Biochemist: The target is an archaeal DUF424 family protein: MSKQKEMYIKEHNLDSGLMVAVCDTELVGKCFVDGELKLEITEGFYKGEEVTEREVIASLKLATIANLVGKRAIKCAVDNNFIADANVIFVDGVPHAQMVKF

The starting binder is a nanobody, numbered sequentially along its chain: QVQLQESGGGLEQPGGSLRLSCATSGVTDGINNLGWYRQAPGKQRELVATFLFGTLIRYADFVEGRFTISRDNAKNTVYLQMNGLRPEDTAVYYCHAVVLNFPRRGSDDYWGQGTQVTVSS

Modelled complex:
């Protein structure tokens, strides 16, 4: 479990619950295109607090919805059973997934 | 529970531009997909462009870089900027949302009433 702050987490409070956006820090501000898919890593949606993997796990336990981008964010979520590998989409080699708790 | 209202359609010349708007209202915080479909007379409704998972964008092949989807969350509005219009783009354009059914599993589709785009030949 990494103790370095290598990810951003940004909380978005919805009427239905907590939504968190988790992104590997180096991806912010970048745009990836893969055929008909486009993924823009905007600061407004993704750039929040710099966090450790442990902090990401704690936030994902509380979130109703999570939006995850990047190898570290996705690996963290898969390893801790928040999402399945089958739910991961790749855009120009960048992994992306949504977690939804019902 | 989600209402969608399109605007911005009209008549244009080939090579021209239009900007479509879709205002969303009601219970919008469960919107998973939000975007645009179109239907020409005698054809099936087809995807044009949509946001997936709130942030991922998918375009139909026929868009060929001519259209750009965008959103303004402060105004709860999604846009379709249409450039390089062709006669084959003539269709009714529909705003479309997929909303997750918390706390129950599943989702519902919502459609606007549509806005006509006509490109003269």
């Amino acid at each position: 479990m990494s103790k370095q702050k290598e990810m951003y987490i940004k909380e978005h409070n919805l009427d239905s619950g907590l939504m968190v956006a988790v992104c590997d820090t180096e991806l912010v501000g970048k745009c990836f295109v893969d055929g008909e898919l486009k993924l823009e890593i905007t600061e407004g949606f993704y750039k929040g607090e710099e966090v450790t993997e442990r902090e990401v796990i704690a936030s994902l336990k509380l979130a109703t919805i999570a939006n995850l981008v990047g190898k570290r964010a996705i690996k963290c979520a898969v390893d801790n059973n928040f999402i399945a590998d089958a739910n991961v989409i790749f855009v120009d080699g960048v992994p992306h997934a949504q977690m939804v708790k019902f | 529970q989600v209402q969608l209202q399109e605007s911005g359609g009209g008549l244009e010349q080939p090579g021209g531009s239009l900007r479509l708007s879709c205002a969303t209202s009601g219970v919008t915080d469960g919107i998973n997909n939000l975007g645009w479909y179109r239907q020409a007379p005698g054809k099936q409704r087809e995807l044009v462009a949509t946001f997936l998972f709130g942030t991922l964008i998918r375009y139909a092949d026929f868009v060929e870089g001519r259209f750009t989807i965008s959103r303004d969350n402060a105004k709860n509005t999604v846009y379709l900027q249409m450039n390089g219009l062709r006669p084959e783009d003539t269709a009714v354009y529909y705003c479309h949302a997929v909303v997750l059914n918390f706390p129950r599993r599943g989702s519902d589709d919502y459609w606007g009433q549509g806005t006509q785009v006509t490109v003269s030949s």

Structural biologist: All structures and binding effects here are computed, not measured, and may be mistaken.

Biochemist: The first swap is P to G at position 103, in the binder's CDR3, where proline only grazes target F102. Will it let the binder engage the target more strongly?

Structural biologist: Yes, more strongly, by prediction. Glycine makes no lasting target contact, so the contacts don't explain the gain. Perhaps a freer backbone lets the loop settle more comfortably. This variant becomes the incumbent, the design on which further swaps are made.

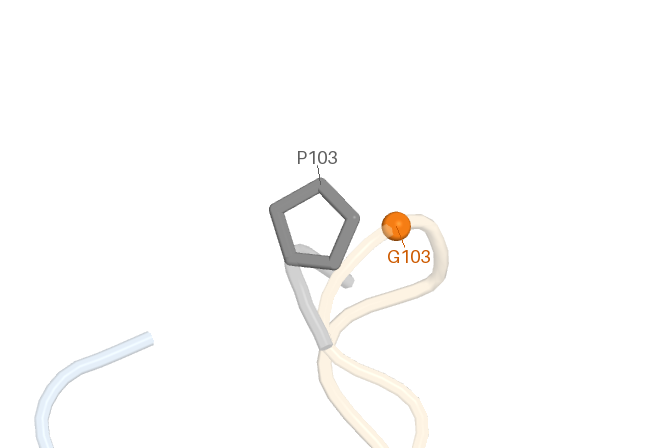
P to G at position 103, with the old side chain gray and the new orange; target residues are blue in close-ups, but none is near enough here. Each close-up shows one of several predicted models, with close polar atoms joined by dashes; the text counts only contacts that most of the models share.

Biochemist: In CDR3, R105 rests against target F102. Describe the predicted consequence of R to M at position 105.

Structural biologist: Decline. It is a large one, and the binder can no longer be placed reliably on the target, so there are no new contacts to read. Arginine's charge or flat guanidinium group may supply something methionine cannot. The incumbent stays.

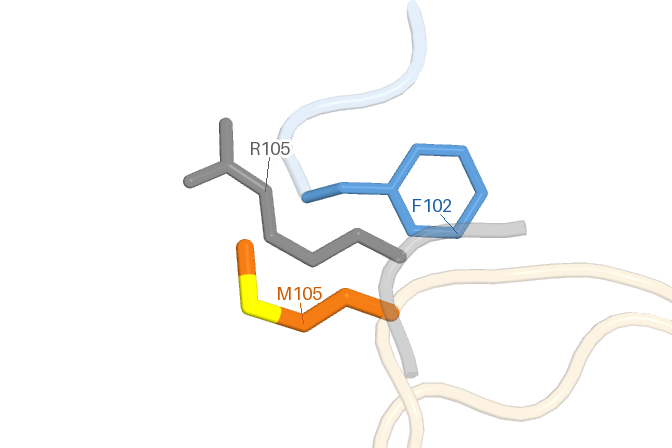
R to M at position 105, with target F102.

Biochemist: In CDR1, G30 lightly brushes target L14 and I65. True or false: with G to Y at position 30, the binder no longer binds as well as the incumbent.

Structural biologist: False; it is predicted to bind better now. Tyrosine sits against both L14 and I65, probably covering a hydrophobic patch that glycine leaves open. The gain comes although binder D29 loses a hydrogen bond to target S16 and binder D61 loses contact with target E36. Y30 is carried forward.

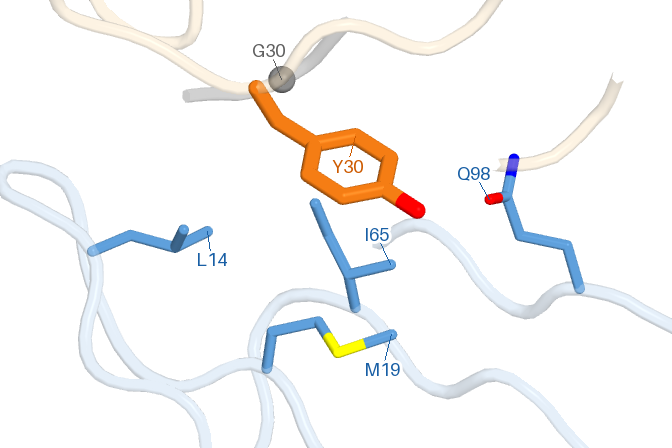
G to Y at position 30, with target L14, M19, I65 and Q98.

Biochemist: In CDR3, L100 leans on target V100. Should L to Q at position 100 be considered a downgrade, an upgrade or a lateral move?

Structural biologist: A large predicted downgrade, so leucine stays. Glutamine finds no stable contact, and the binder's own F102 also comes off target V100. New contacts from binder T28 and D29 to target D15 and S16 don't compensate. A polar amide probably makes a poor partner for valine's methyl groups.

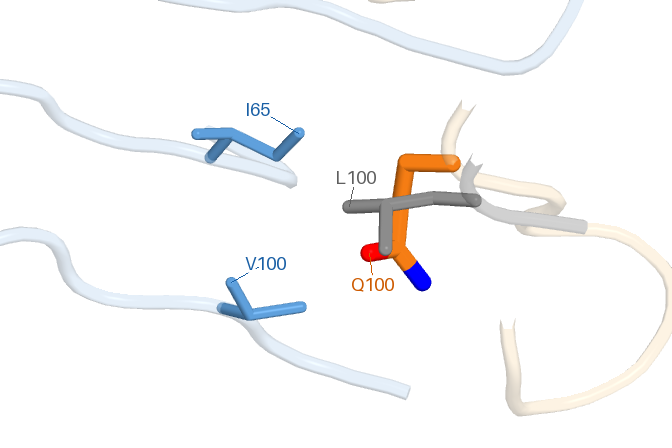
L to Q at position 100, with target I65 and V100.

Biochemist: In CDR1, N32 hydrogen-bonds to target Q98. Is N to P at position 32 likely to make the binder stickier?

Structural biologist: No, it is predicted to be less sticky. Proline only skims Q98 and the hydrogen bond is gone, though binder D61 regains contact with target E36. Losing that bond is a plausible cause, and proline may also strain the loop. The incumbent keeps N32.

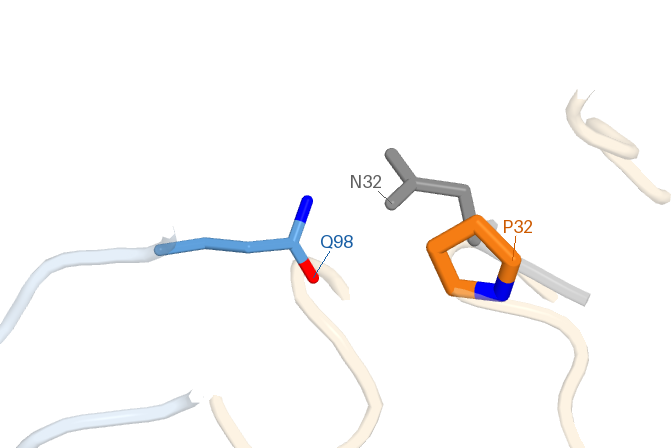
N to P at position 32, with target Q98.

Biochemist: In CDR2, G54 has no consistent contact with the target. After G to V at position 54, how well does this binder bind?

Structural biologist: Better than before, the prediction says. Valine settles against target F45. Next door, binder T55 gains a backbone-to-backbone hydrogen bond with target E40 and loses its bond to target N67. Covering part of the aromatic ring probably helps, as may the extra backbone pairing. V54 joins G103 and Y30 in the incumbent.

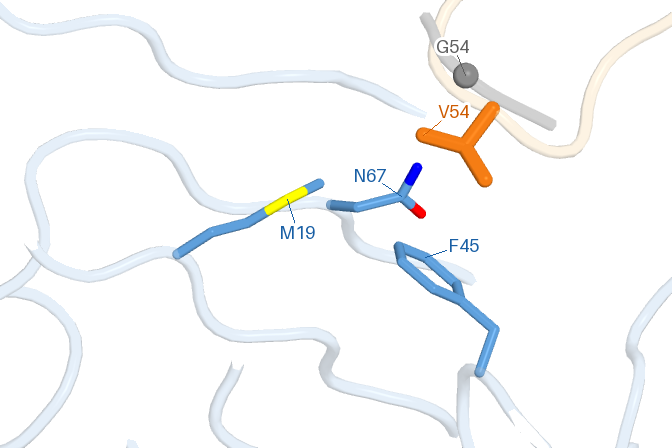
G to V at position 54, with target M19, F45 and N67.

Biochemist: In CDR2, I57 pairs its backbone with target K38 and lies against K38 and E40. Will I to L at position 57 let the binder engage more strongly?

Structural biologist: No, less strongly, as modelled. Leucine keeps the backbone bond and the E40 contact but loses the packing against K38. Binder L56 gains contact with target L37, and binder R58 a salt bridge with target E36, without making up the difference. Isoleucine branches close to the backbone, which may suit this strand-like pairing better. I57 stays.

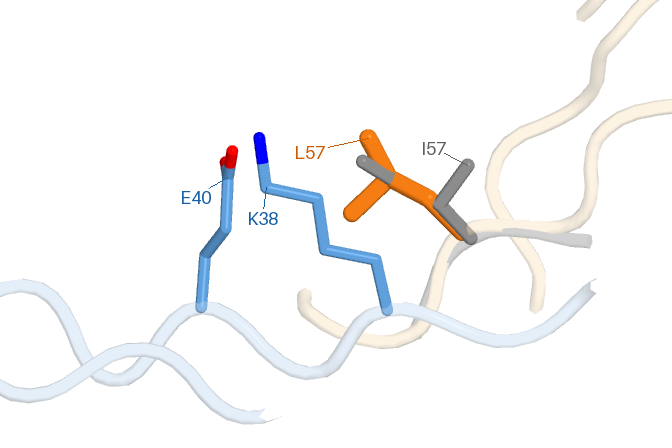
I to L at position 57, with target K38 and E40.

Biochemist: In CDR2, T55 touches target F45 and Y46, hydrogen-bonds to Y46 and pairs its backbone with E40. What is the predicted binding consequence of T to R at position 55?

Structural biologist: None. Arginine still touches both rings and forms a salt bridge with E40, but both of threonine's hydrogen bonds go. Binder L56 and I57 also lose contact with target I89 and E40, respectively. Gains and losses seem roughly to cancel, and the incumbent stands.

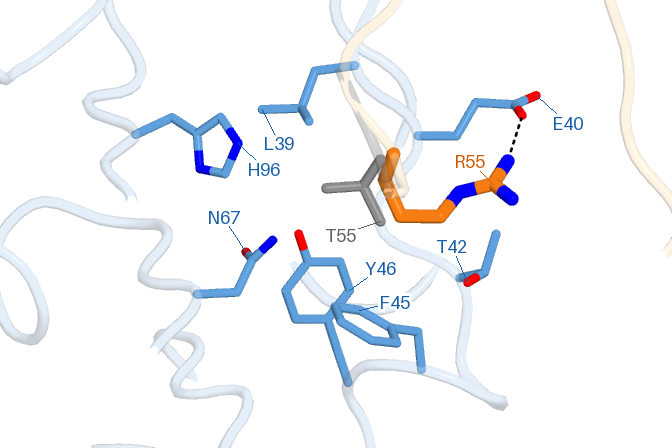
T to R at position 55, with target residues including E40, F45 and Y46.

Biochemist: Back to CDR3's R105, which lies against target F102. True or false: with R to W at position 105, the binder no longer binds as well as the incumbent.

Structural biologist: True, it is predicted to bind far less well. Tryptophan still meets target F102, so the contacts don't explain the drop. Since methionine also fares badly, hydrophobic bulk seems no substitute for arginine's charge or shape. R105 stays.

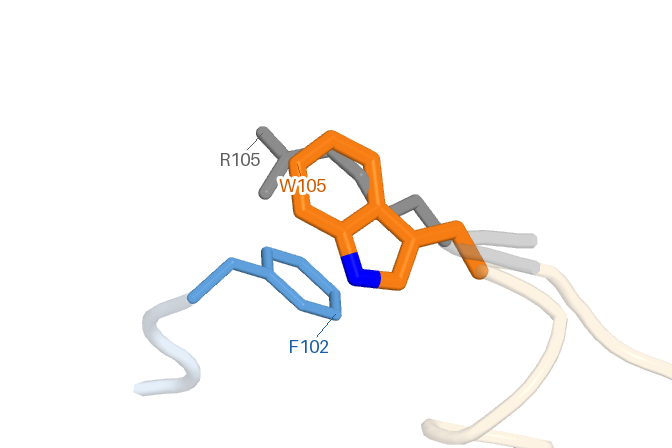
R to W at position 105, with target F102.

Biochemist: In CDR2, F51 makes only glancing contact with target E40. Is F to P at position 51 a downgrade, an upgrade or a lateral move?

Structural biologist: A steep downgrade in predicted binding, with no trustworthy bound arrangement to inspect. Phenylalanine contributes little direct contact, so its role may be structural. Proline removes both the aromatic ring and a backbone hydrogen-bond donor, which could distort the base of CDR2. The swap is dropped.

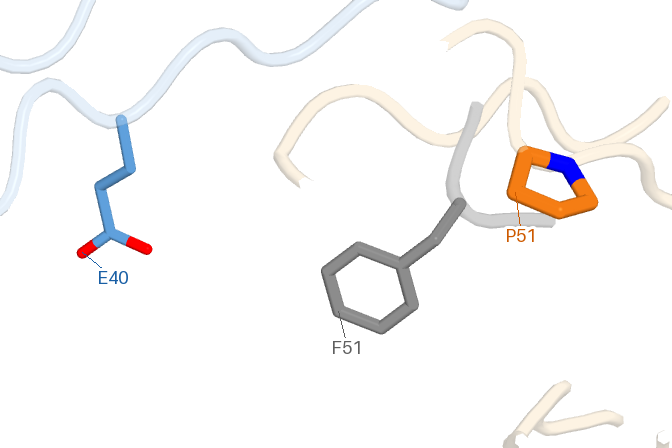
F to P at position 51, with target E40.

Biochemist: In CDR3, V98 makes no sustained contact with the target. Is V to R at position 98 likely to make the binder stickier?

Structural biologist: No, predicted binding is about unchanged. Arginine doesn't engage the target either, so its added length and charge apparently find no partner. The incumbent keeps valine.

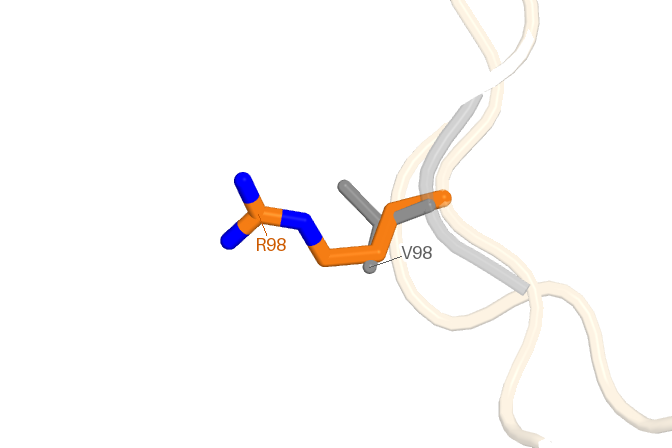
V to R at position 98, with no target residue near enough to draw.

Biochemist: In CDR1, T28 just brushes target D15. After T to R at position 28, how well does this binder bind?

Structural biologist: About as well as before, by prediction. Arginine also only brushes D15, with no salt bridge. A nearby opposite charge probably offers little when both groups can stay surrounded by water. T28 remains.

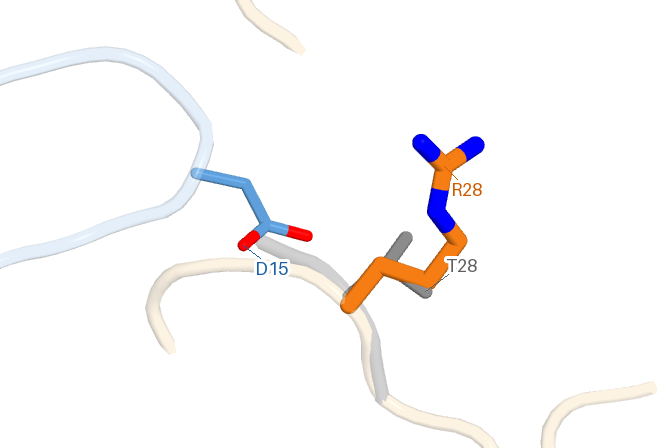
T to R at position 28, with target D15.

Biochemist: Its CDR1 neighbour D29 now only grazes target S16. Will D to P at position 29 let the binder engage more strongly?

Structural biologist: No, less strongly in the prediction. Proline holds no contact of its own, and binder Y30 loses the packing it has against target Q98 in the incumbent, though binder L56 picks up target L37. A stiffer backbone may shift the tyrosine out of place. D29 stays.

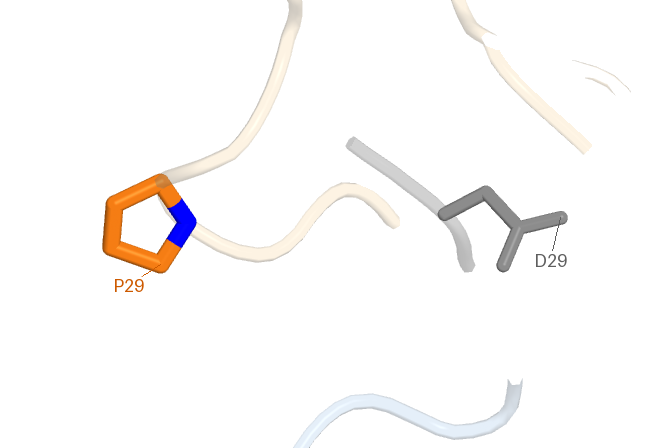
D to P at position 29, with the old binder laid onto the new pose and no target residue near enough to draw.

Biochemist: In CDR2, V54 sits against target F45. Give me a verdict on the predicted effect of V to F at position 54.

Structural biologist: Neutral. Phenylalanine also meets F45. Binder T55 trades its backbone bond with target E40 for a hydrogen bond to target N67, and binder I57 loses contact with E40. Either hydrophobic side chain seems able to supply what glycine lacks, with no clear reward for extra size. The incumbent keeps V54.

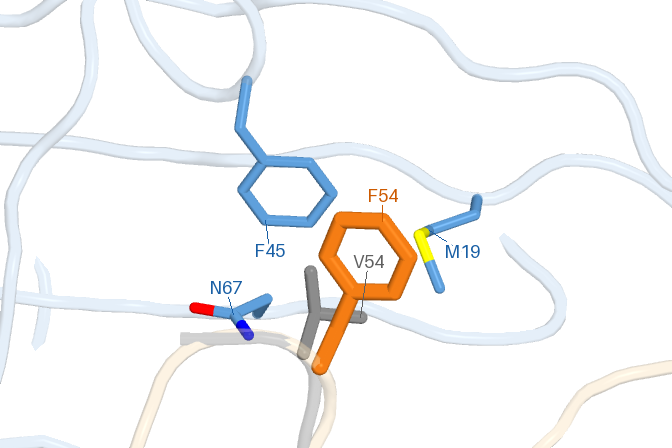
V to F at position 54, with target M19, F45 and N67.

Biochemist: In CDR2, L56 nestles among target L39, I89 and H96. True or false: with L to F at position 56, the binder no longer binds as well as the incumbent.

Structural biologist: True, it is expected to bind much less well. Phenylalanine keeps those partners and adds target L37 and V91. However, binder T55 loses its contact with target F45 and its hydrogen bond to Y46, turning instead to L39 and the backbone of E40. The bigger ring may push CDR2 out of its seat, so touching more residues need not mean fitting better. L56 stays.

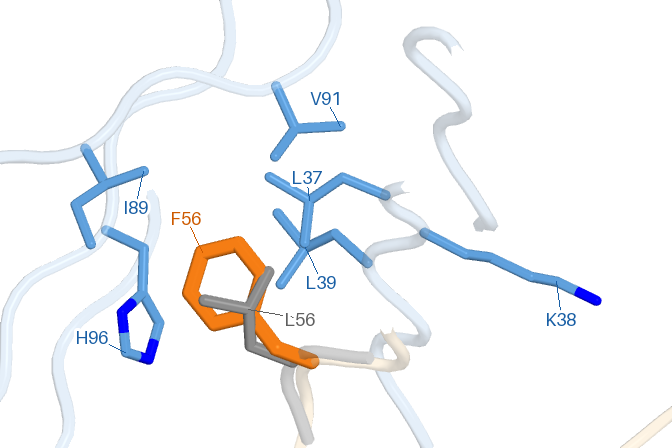
L to F at position 56, with target L37, K38, L39, I89, V91 and H96.

Biochemist: The binder's F102, in CDR3, contacts target S16, T64, I65, V100 and F102. Should F to Q at position 102 count as a downgrade, an upgrade or a lateral move?

Structural biologist: A predicted downgrade. Glutamine keeps most of those neighbours, adds target G17 and bonds through its backbone to S16, but loses V100. Binder L56 also slips from target L39 and I89 toward L37. An amide probably fills this largely nonpolar site less well than a ring does. The incumbent is unchanged.

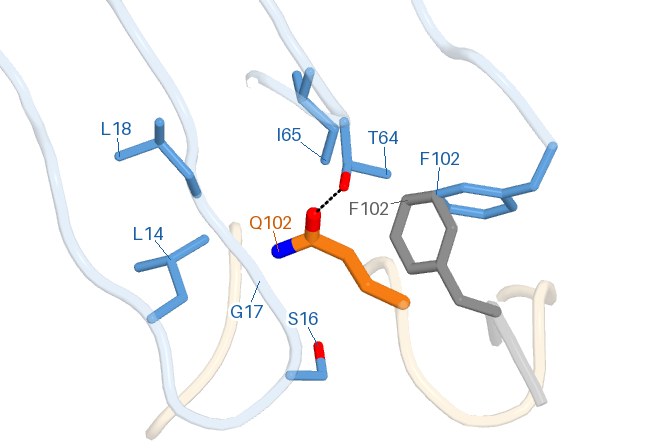
F to Q at position 102, with target residues including S16, G17, T64, I65 and F102.

Biochemist: Take that same binder phenylalanine, with the same partners. Is F to D at position 102 likely to make the binder stickier?

Structural biologist: No, it is predicted to be far less sticky. Aspartate holds none of those contacts, and new ones from CDR2 to target H96 and L37 don't rescue it. Shorter than glutamine and charged, it is probably harder still to bury here. Phenylalanine stays.

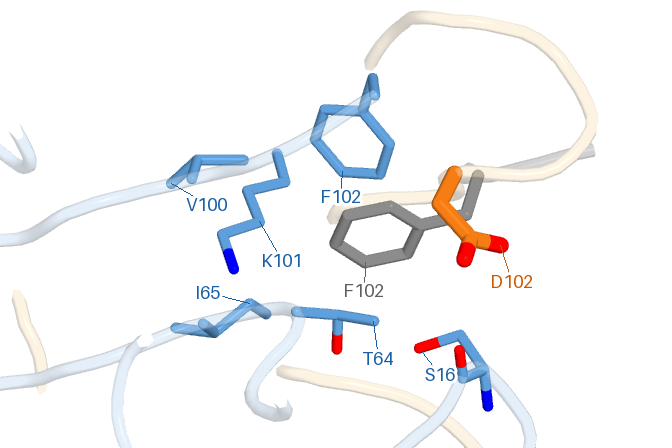
F to D at position 102, with target S16, T64, I65, V100, K101 and F102.

Biochemist: Return to CDR3's L100, resting on target V100. After L to G at position 100, how well does this binder bind?

Structural biologist: Far less well than before, as computed. Glycine loses hold of V100, and contacts shift in CDR2 too: binder T55 leaves target F45 for L39, while binder L56 leaves target L39 and H96 for L37. Together with the glutamine variant, this suggests that position 100 needs both reach and nonpolar character. L100 stays.

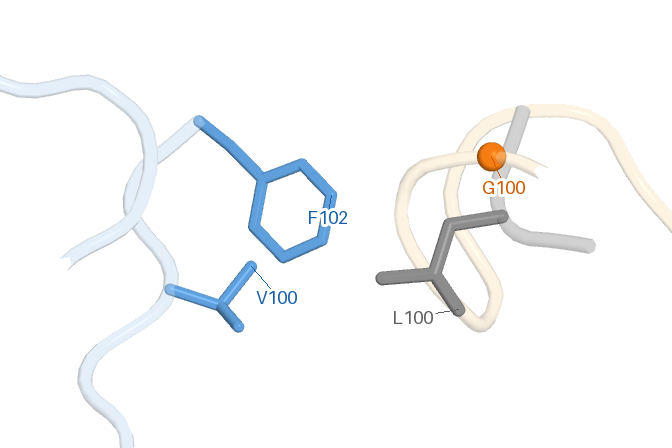
L to G at position 100, with target V100 and F102.

Biochemist: Which design comes out best overall?

Structural biologist: The incumbent carrying P to G at position 103, G to Y at position 30 and G to V at position 54. It is predicted to bind far better than the start, with a confidently modelled interface. Its sequence is: QVQLQESGGGLEQPGGSLRLSCATSGVTDYINNLGWYRQAPGKQRELVATFLFVTLIRYADFVEGRFTISRDNAKNTVYLQMNGLRPEDTAVYYCHAVVLNFGRRGSDDYWGQGTQVTVSS

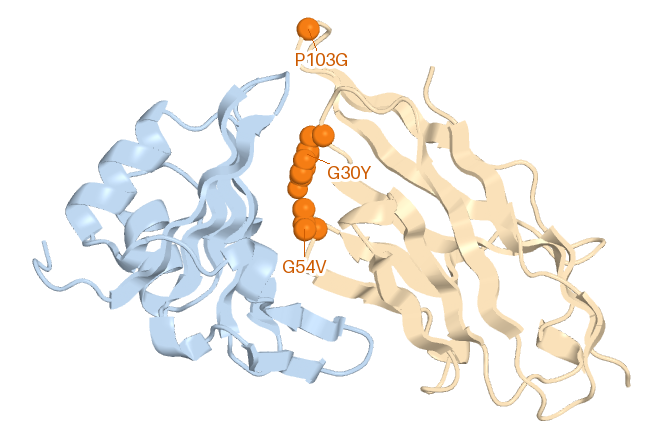
The whole final complex, with the target pale blue, the binder pale orange and the side chains that differ from the start as orange spheres.

Biochemist: What does this target want from a binder?

Structural biologist: The predictions favor well-fitted hydrophobic contacts around a paired backbone. In CDR2, binder T55, I57 and Y59 make backbone hydrogen bonds with target E40, K38 and E36. Along that stretch, the preferred choices are valine or phenylalanine at 54 against target F45, leucine over phenylalanine at 56, and isoleucine over leucine at 57.

In CDR1, they favor tyrosine at 30, which in the final design covers target L14, M19 and I65, and asparagine at 32. Both hydrogen-bond to target Q98. In CDR3, they favor nonpolar leucine at 100 and aromatic phenylalanine at 102 around target V100, glycine over proline at 103, and arginine at 105 against target F102.

They count against proline at binder positions 29, 32 and 51, polar replacements at 100 and 102, removing the side chain at 100, and hydrophobic substitutes at 105. Adding arginine at 28, 55 or 98 brings no predicted gain, even where it forms a salt bridge.